The binder covers a patch of Dialister thioredoxin made up of the tryptophan-bearing active-site loop, the start of the helix after it, and the neighboring loop and helical segments. Everything said here about binding is inferred from predicted structures, and nothing has been measured.

Target sequence: MIQPIKGVEKVNEVISGGNVIIGVSAPWCGYCRRLRPILEKISEEIDVPIYGLNFDEDQAVAEKYEVDTIPTLLFFRDGKPVDSIVGYGNVGYSELMEFVNKNNVK

Starting binder, a nanobody: EVQLVESGGGVVQPGGSLRLSCAASGFTISDYPMAWYRQAAGIERELIASIGDDGYIYYVDSVKGRFTISRDNSENTMYLQMNSLRAEDTGLYYCARPPPGGPGPTYWGQGTLVTVSS

Numbering is sequential along each chain, with no antibody scheme applied. At the start, binder Pro33, Leu47, Ser50, Pro98 and Pro99 surround target Trp28, while Asp54 and Tyr56 of CDR2 meet target Arg33. All mutations are in the binder, and each candidate is built from and compared with the current lead.

For the Ser50Phe candidate, binding probably improves. In CDR2, serine touches target Trp28, whereas the phenyl ring also reaches target Arg33, plausibly filling the space better. Elsewhere, binder Pro100 gains backbone hydrogen bonds with target Gly30 and Tyr31, while binder Pro33 and Tyr37 lose their contacts with target Trp28 and Asp56, respectively. This becomes the current lead.

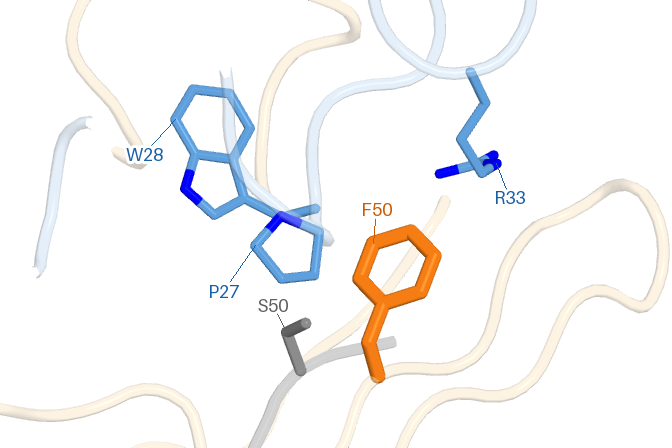
Ser50Phe, with the old side chain gray, the new one orange, and target Pro27, Trp28 and Arg33 blue. These views use one predicted model apiece and draw its polar contacts as dashes; some don't hold up in repeat predictions, and the text doesn't count them.

Pro103Arg is predicted to tighten the binder's hold. This CDR3 proline only grazes the target, but arginine lies against target Phe55 and Asp68, forming a salt bridge with Asp68 and a hydrogen bond to its backbone. A long, positive side chain seems well suited to an acid beside an aromatic ring. Arg103 joins Phe50 in the current lead.

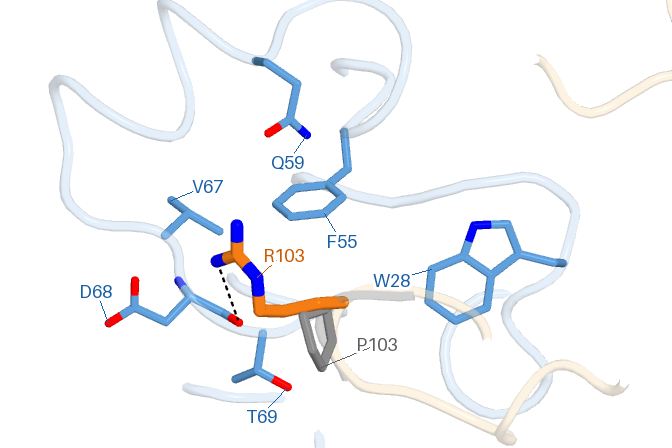
Pro103Arg near target Phe55, Asp68 and Thr69.

Taken on its own, the reversion Phe50Ser appears to strongly disfavor predicted binding. Serine still touches target Trp28 but offers much less nonpolar surface, and binder Arg103 loses contact with target Phe55. Bulk at position 50 may help seat the wider interface.

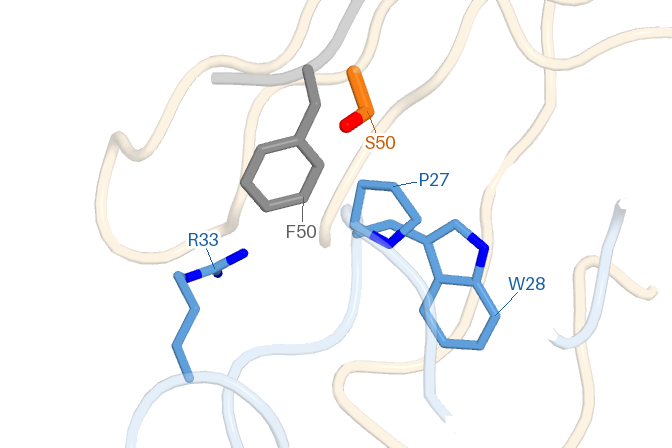
Phe50Ser near target Pro27, Trp28 and Arg33.

For Pro100Leu, modelled binding deteriorates sharply. The CDR3 proline rests on target Tyr31 and shares backbone hydrogen bonds with it and Gly30. With leucine, the binder cannot be placed reliably, so no new contacts are available to explain the loss.

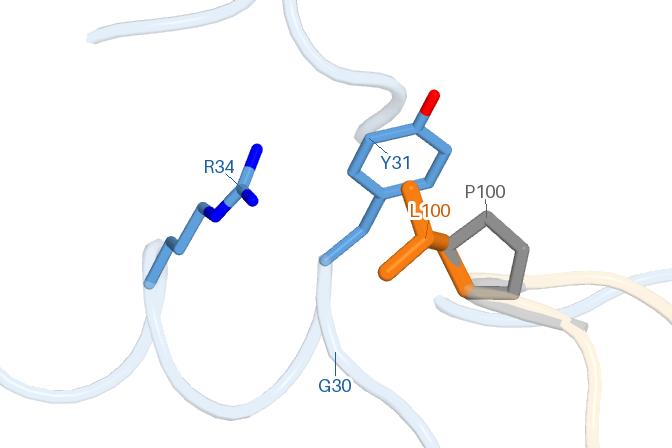
Pro100Leu near target Gly30, Tyr31 and Arg34.

Pro100Asp leaves the predicted hold much looser. Again there is no dependable pose. A short, charged side chain may be a poor replacement for proline against the ring of target Tyr31.

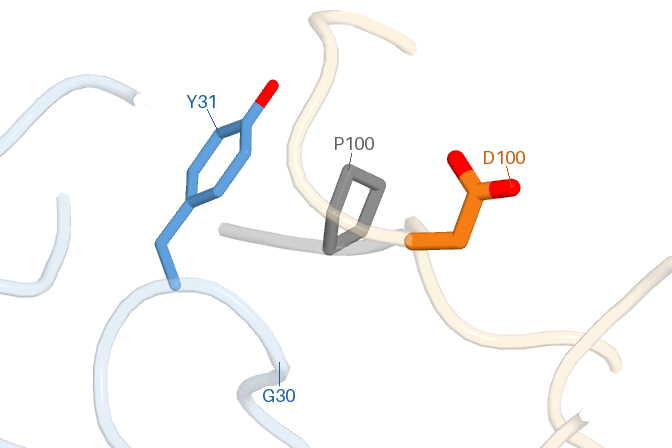
Pro100Asp, overlaid on the current lead's pose, near target Gly30 and Tyr31.

As a set, Pro98Gly/Pro100Leu/Arg103Pro appears to strongly disfavor binding in the model. It removes a proline lying against target Trp28 and the arginine paired with target Asp68, and repeats a leucine that was costly alone. The binder's placement is uncertain, and the blame cannot be divided.

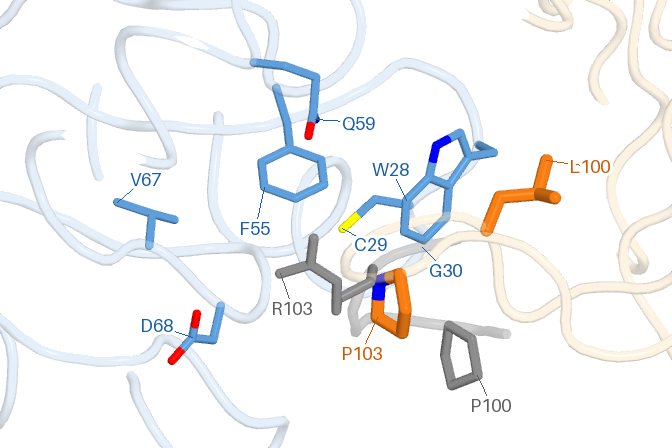
Arg103Pro and Pro100Leu, overlaid on the current lead's pose, near target Gly30, Phe55 and Asp68.

With Pro100Phe, binding is expected to deteriorate greatly. An aromatic ring could in principle stack on target Tyr31 where proline sat, but no credible complex emerges to support that.

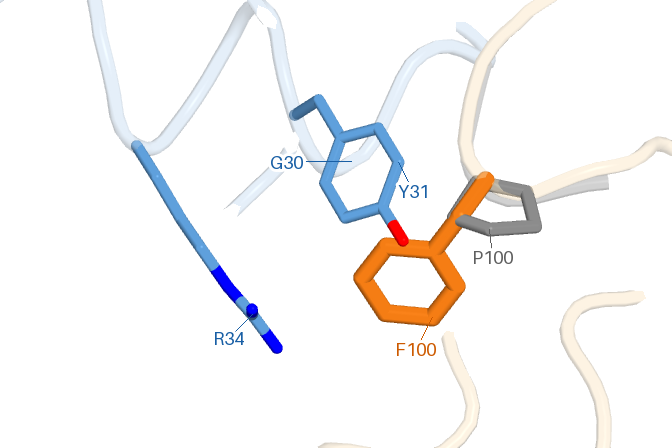
Pro100Phe near target Gly30, Tyr31 and Arg34.

Pro99Ile/Gly102Pro/Arg103Gln leaves the computed grip far weaker, with no settled pose. In the current lead, Pro99 touches target Trp28, and the Gly102 backbone hydrogen-bonds to target Thr69 and Ile70. Proline at 102 restricts that backbone and removes its amide hydrogen, while glutamine lacks the charge for target Asp68. Any of the three could contribute.

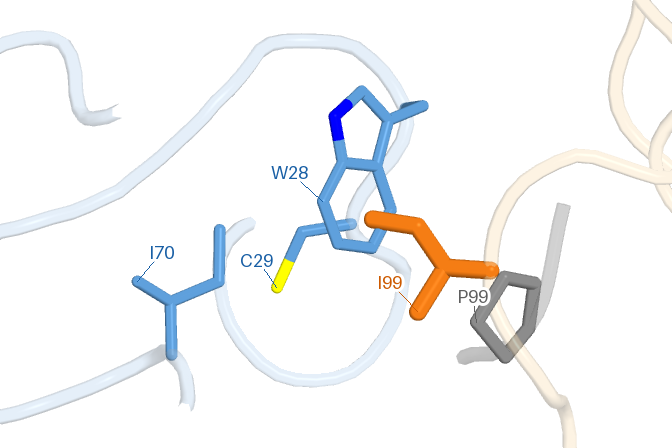
Pro99Ile, overlaid on the current lead's pose, near target Trp28, Cys29 and Ile70.

Together, Pro100Ile/Gly101Met/Arg103His appears very unfavorable for predicted binding. Binder Gly101 only skims target Trp28, Cys29, Tyr31 and Ile70, yet methionine may not fit among them. Histidine, shorter than arginine and mostly neutral, is unlikely to preserve the salt bridge. Without a reliable pose, these remain guesses.

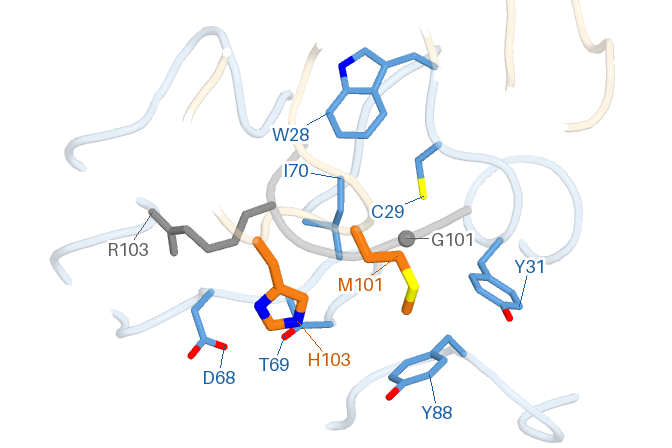
Arg103His and Gly101Met near target Trp28, Tyr31, Asp68 and Ile70.

For Gly102Thr, predicted binding falls steeply. The glycine's hydrogen bonds to target Thr69 and Ile70 give way to a glancing contact with Thr69. The binder shifts, and its Pro100 loses hold of target Gly30 and Tyr31. The loop probably needs glycine's small size or backbone freedom to lie this close.

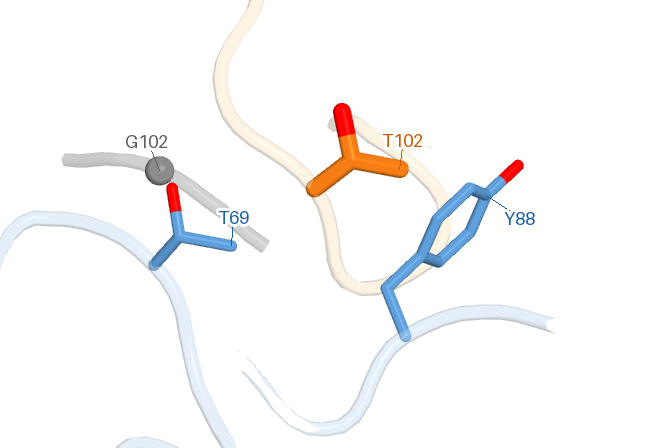
Gly102Thr, with the old binder overlaid on the new pose, near target Thr69 and Tyr88.

Gly102Tyr makes the modelled hold much looser. No trustworthy pose replaces the backbone pairing with target Thr69 and Ile70, consistent with there being little room for a side chain.

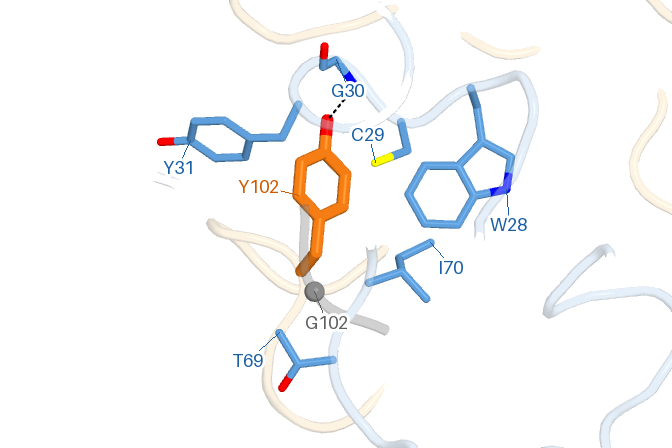
Gly102Tyr near target Trp28, Tyr31, Thr69 and Ile70.

Taken together, Phe50Ser/Pro98Leu/Pro100His appears roughly neutral for predicted binding, so the current lead stays. Leu98 keeps the contact with target Trp28, and His100 keeps both the backbone bonds to target Gly30 and Tyr31 and the packing against Tyr31. Ser50 hardly reaches Trp28, and binder Leu47 and Arg103 lose packing against target Pro27 and Asp68, respectively. Since Phe50Ser alone is so costly, one or both partners presumably compensate, though the contacts do not show how.

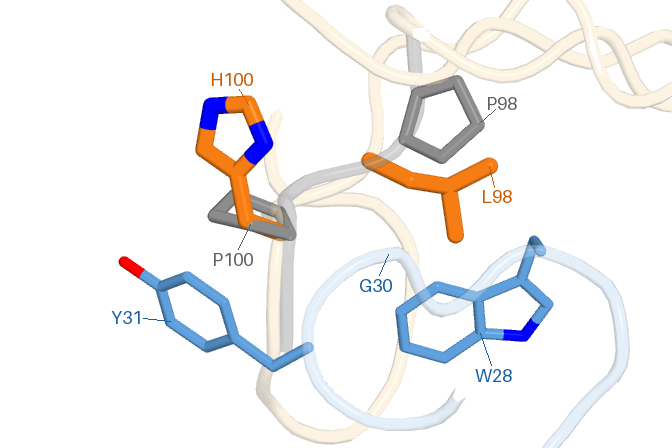
Pro100His and Pro98Leu near target Trp28, Gly30 and Tyr31.

For Phe50Ser/Tyr56Thr/Arg103Ser, computed binding deteriorates badly, and no clear pose remains. Small polar residues replace the large side chains that cover target Trp28, Arg33, Phe55 and Asp68, likely stripping support from several parts of the site at once.

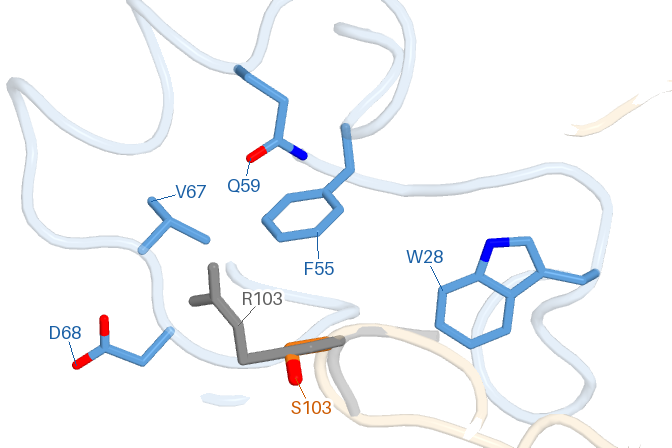
Arg103Ser near target Trp28, Phe55 and Asp68.

Phe50Leu/Tyr58Phe/Pro100Met leaves the predicted hold tighter. Leu50 maintains nonpolar contact with target Trp28, and Phe58 sits on target Pro27 as tyrosine did. Met100 retains the backbone bonds and now packs against target Gly30 as well as Tyr31. Its flexible, unbranched chain may fit where leucine and phenylalanine do not, but none of the three mutations is tested alone. All are carried forward with Arg103.

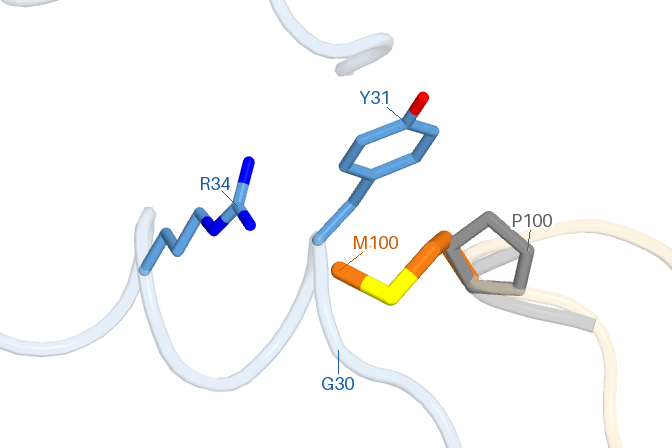
Pro100Met near target Gly30, Tyr31 and Arg34.

By itself, Gly102Met appears to strongly disfavor modelled binding. The binder has no convincing placement, suggesting that even a flexible side chain disrupts the close approach to target Thr69 and Ile70.

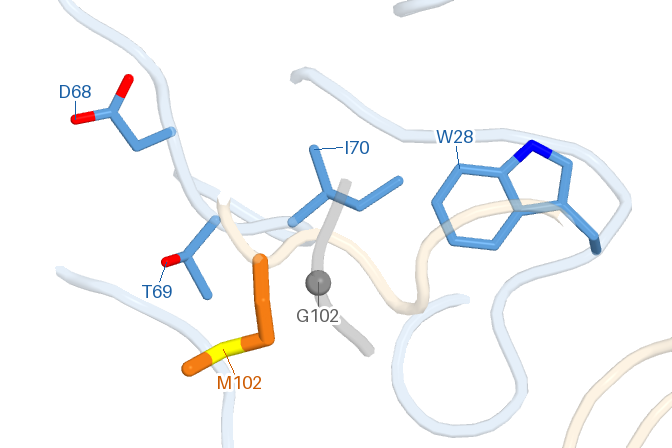
Gly102Met near target Asp68, Thr69 and Ile70.

For Pro99Leu/Gly102Met/Arg103Tyr, binding is predicted to worsen greatly, again without a dependable pose. The candidate alters a contact with target Trp28 and removes the charge facing target Asp68, although Gly102Met could account for the loss by itself.

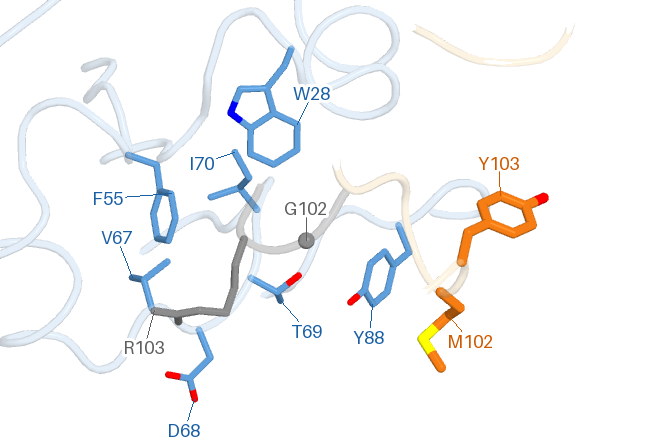
Arg103Tyr and Gly102Met, overlaid on the current lead's pose, near target Phe55, Asp68, Thr69 and Ile70.

Gly104Leu leaves the expected hold far looser and the pose unresolved. This glycine merely brushes target Trp28, so its contacts do not explain the result. It may instead allow a bend that CDR3 needs.

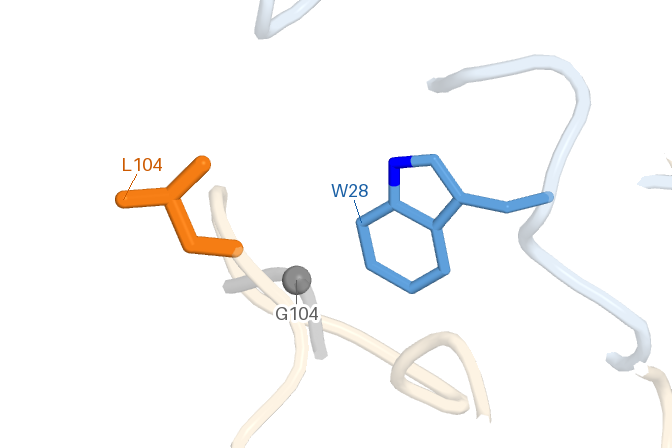
Gly104Leu, overlaid on the current lead's pose, near target Trp28.

In combination, Tyr56Trp/Pro98Met/Arg103Lys appears to heavily disfavor predicted binding. Trp56 and Met98 still meet target Arg33 and Trp28, respectively. Lys103 touches target Asp68 but lacks arginine's salt bridge, hydrogen bond and contact with target Phe55, and binder Leu47 comes away from target Pro27. Positive charge alone may be insufficient at 103, though the lysine's effect is not isolated.

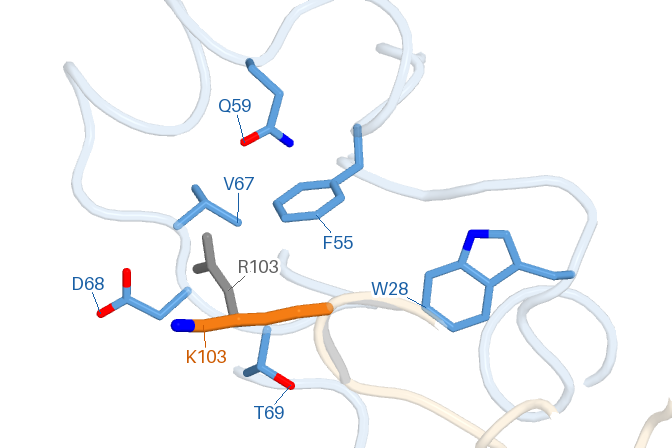
Arg103Lys near target Phe55, Asp68 and Thr69.

The best design overall is Ser50Leu/Tyr58Phe/Pro100Met/Pro103Arg. It is predicted to bind far better than the starting nanobody, with moderate confidence in the modelled interface.

Final sequence: EVQLVESGGGVVQPGGSLRLSCAASGFTISDYPMAWYRQAAGIERELIALIGDDGYIFYVDSVKGRFTISRDNSENTMYLQMNSLRAEDTGLYYCARPPMGGRGPTYWGQGTLVTVSS

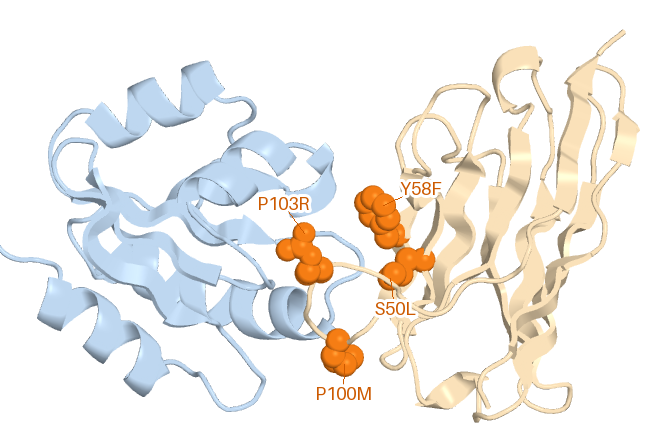
The final complex, with the target pale blue, the binder pale orange and side chains that differ from the start as orange spheres.

Against this target, the predictions favor nonpolar cover for Trp28 from binder positions 50, 98 and 99, with leucine or phenylalanine at 50. Binder Leu47 and an aromatic residue at 58 cover target Pro27, while binder Asp54 and Tyr56 give target Arg33 a salt bridge and a ring to rest on. Position 100 should keep its backbone paired with target Gly30 and Tyr31. Proline does so, as do methionine and histidine alongside other mutations. Arginine is favored at 103, where it engages both Phe55 and Asp68 of the target.

The predictions argue against lone changes to serine at binder position 50 or to leucine, aspartate or phenylalanine at 100, and against leucine in place of Gly104. Most consistently, they favor keeping binder Gly102, whose backbone lies against target Thr69 and Ile70.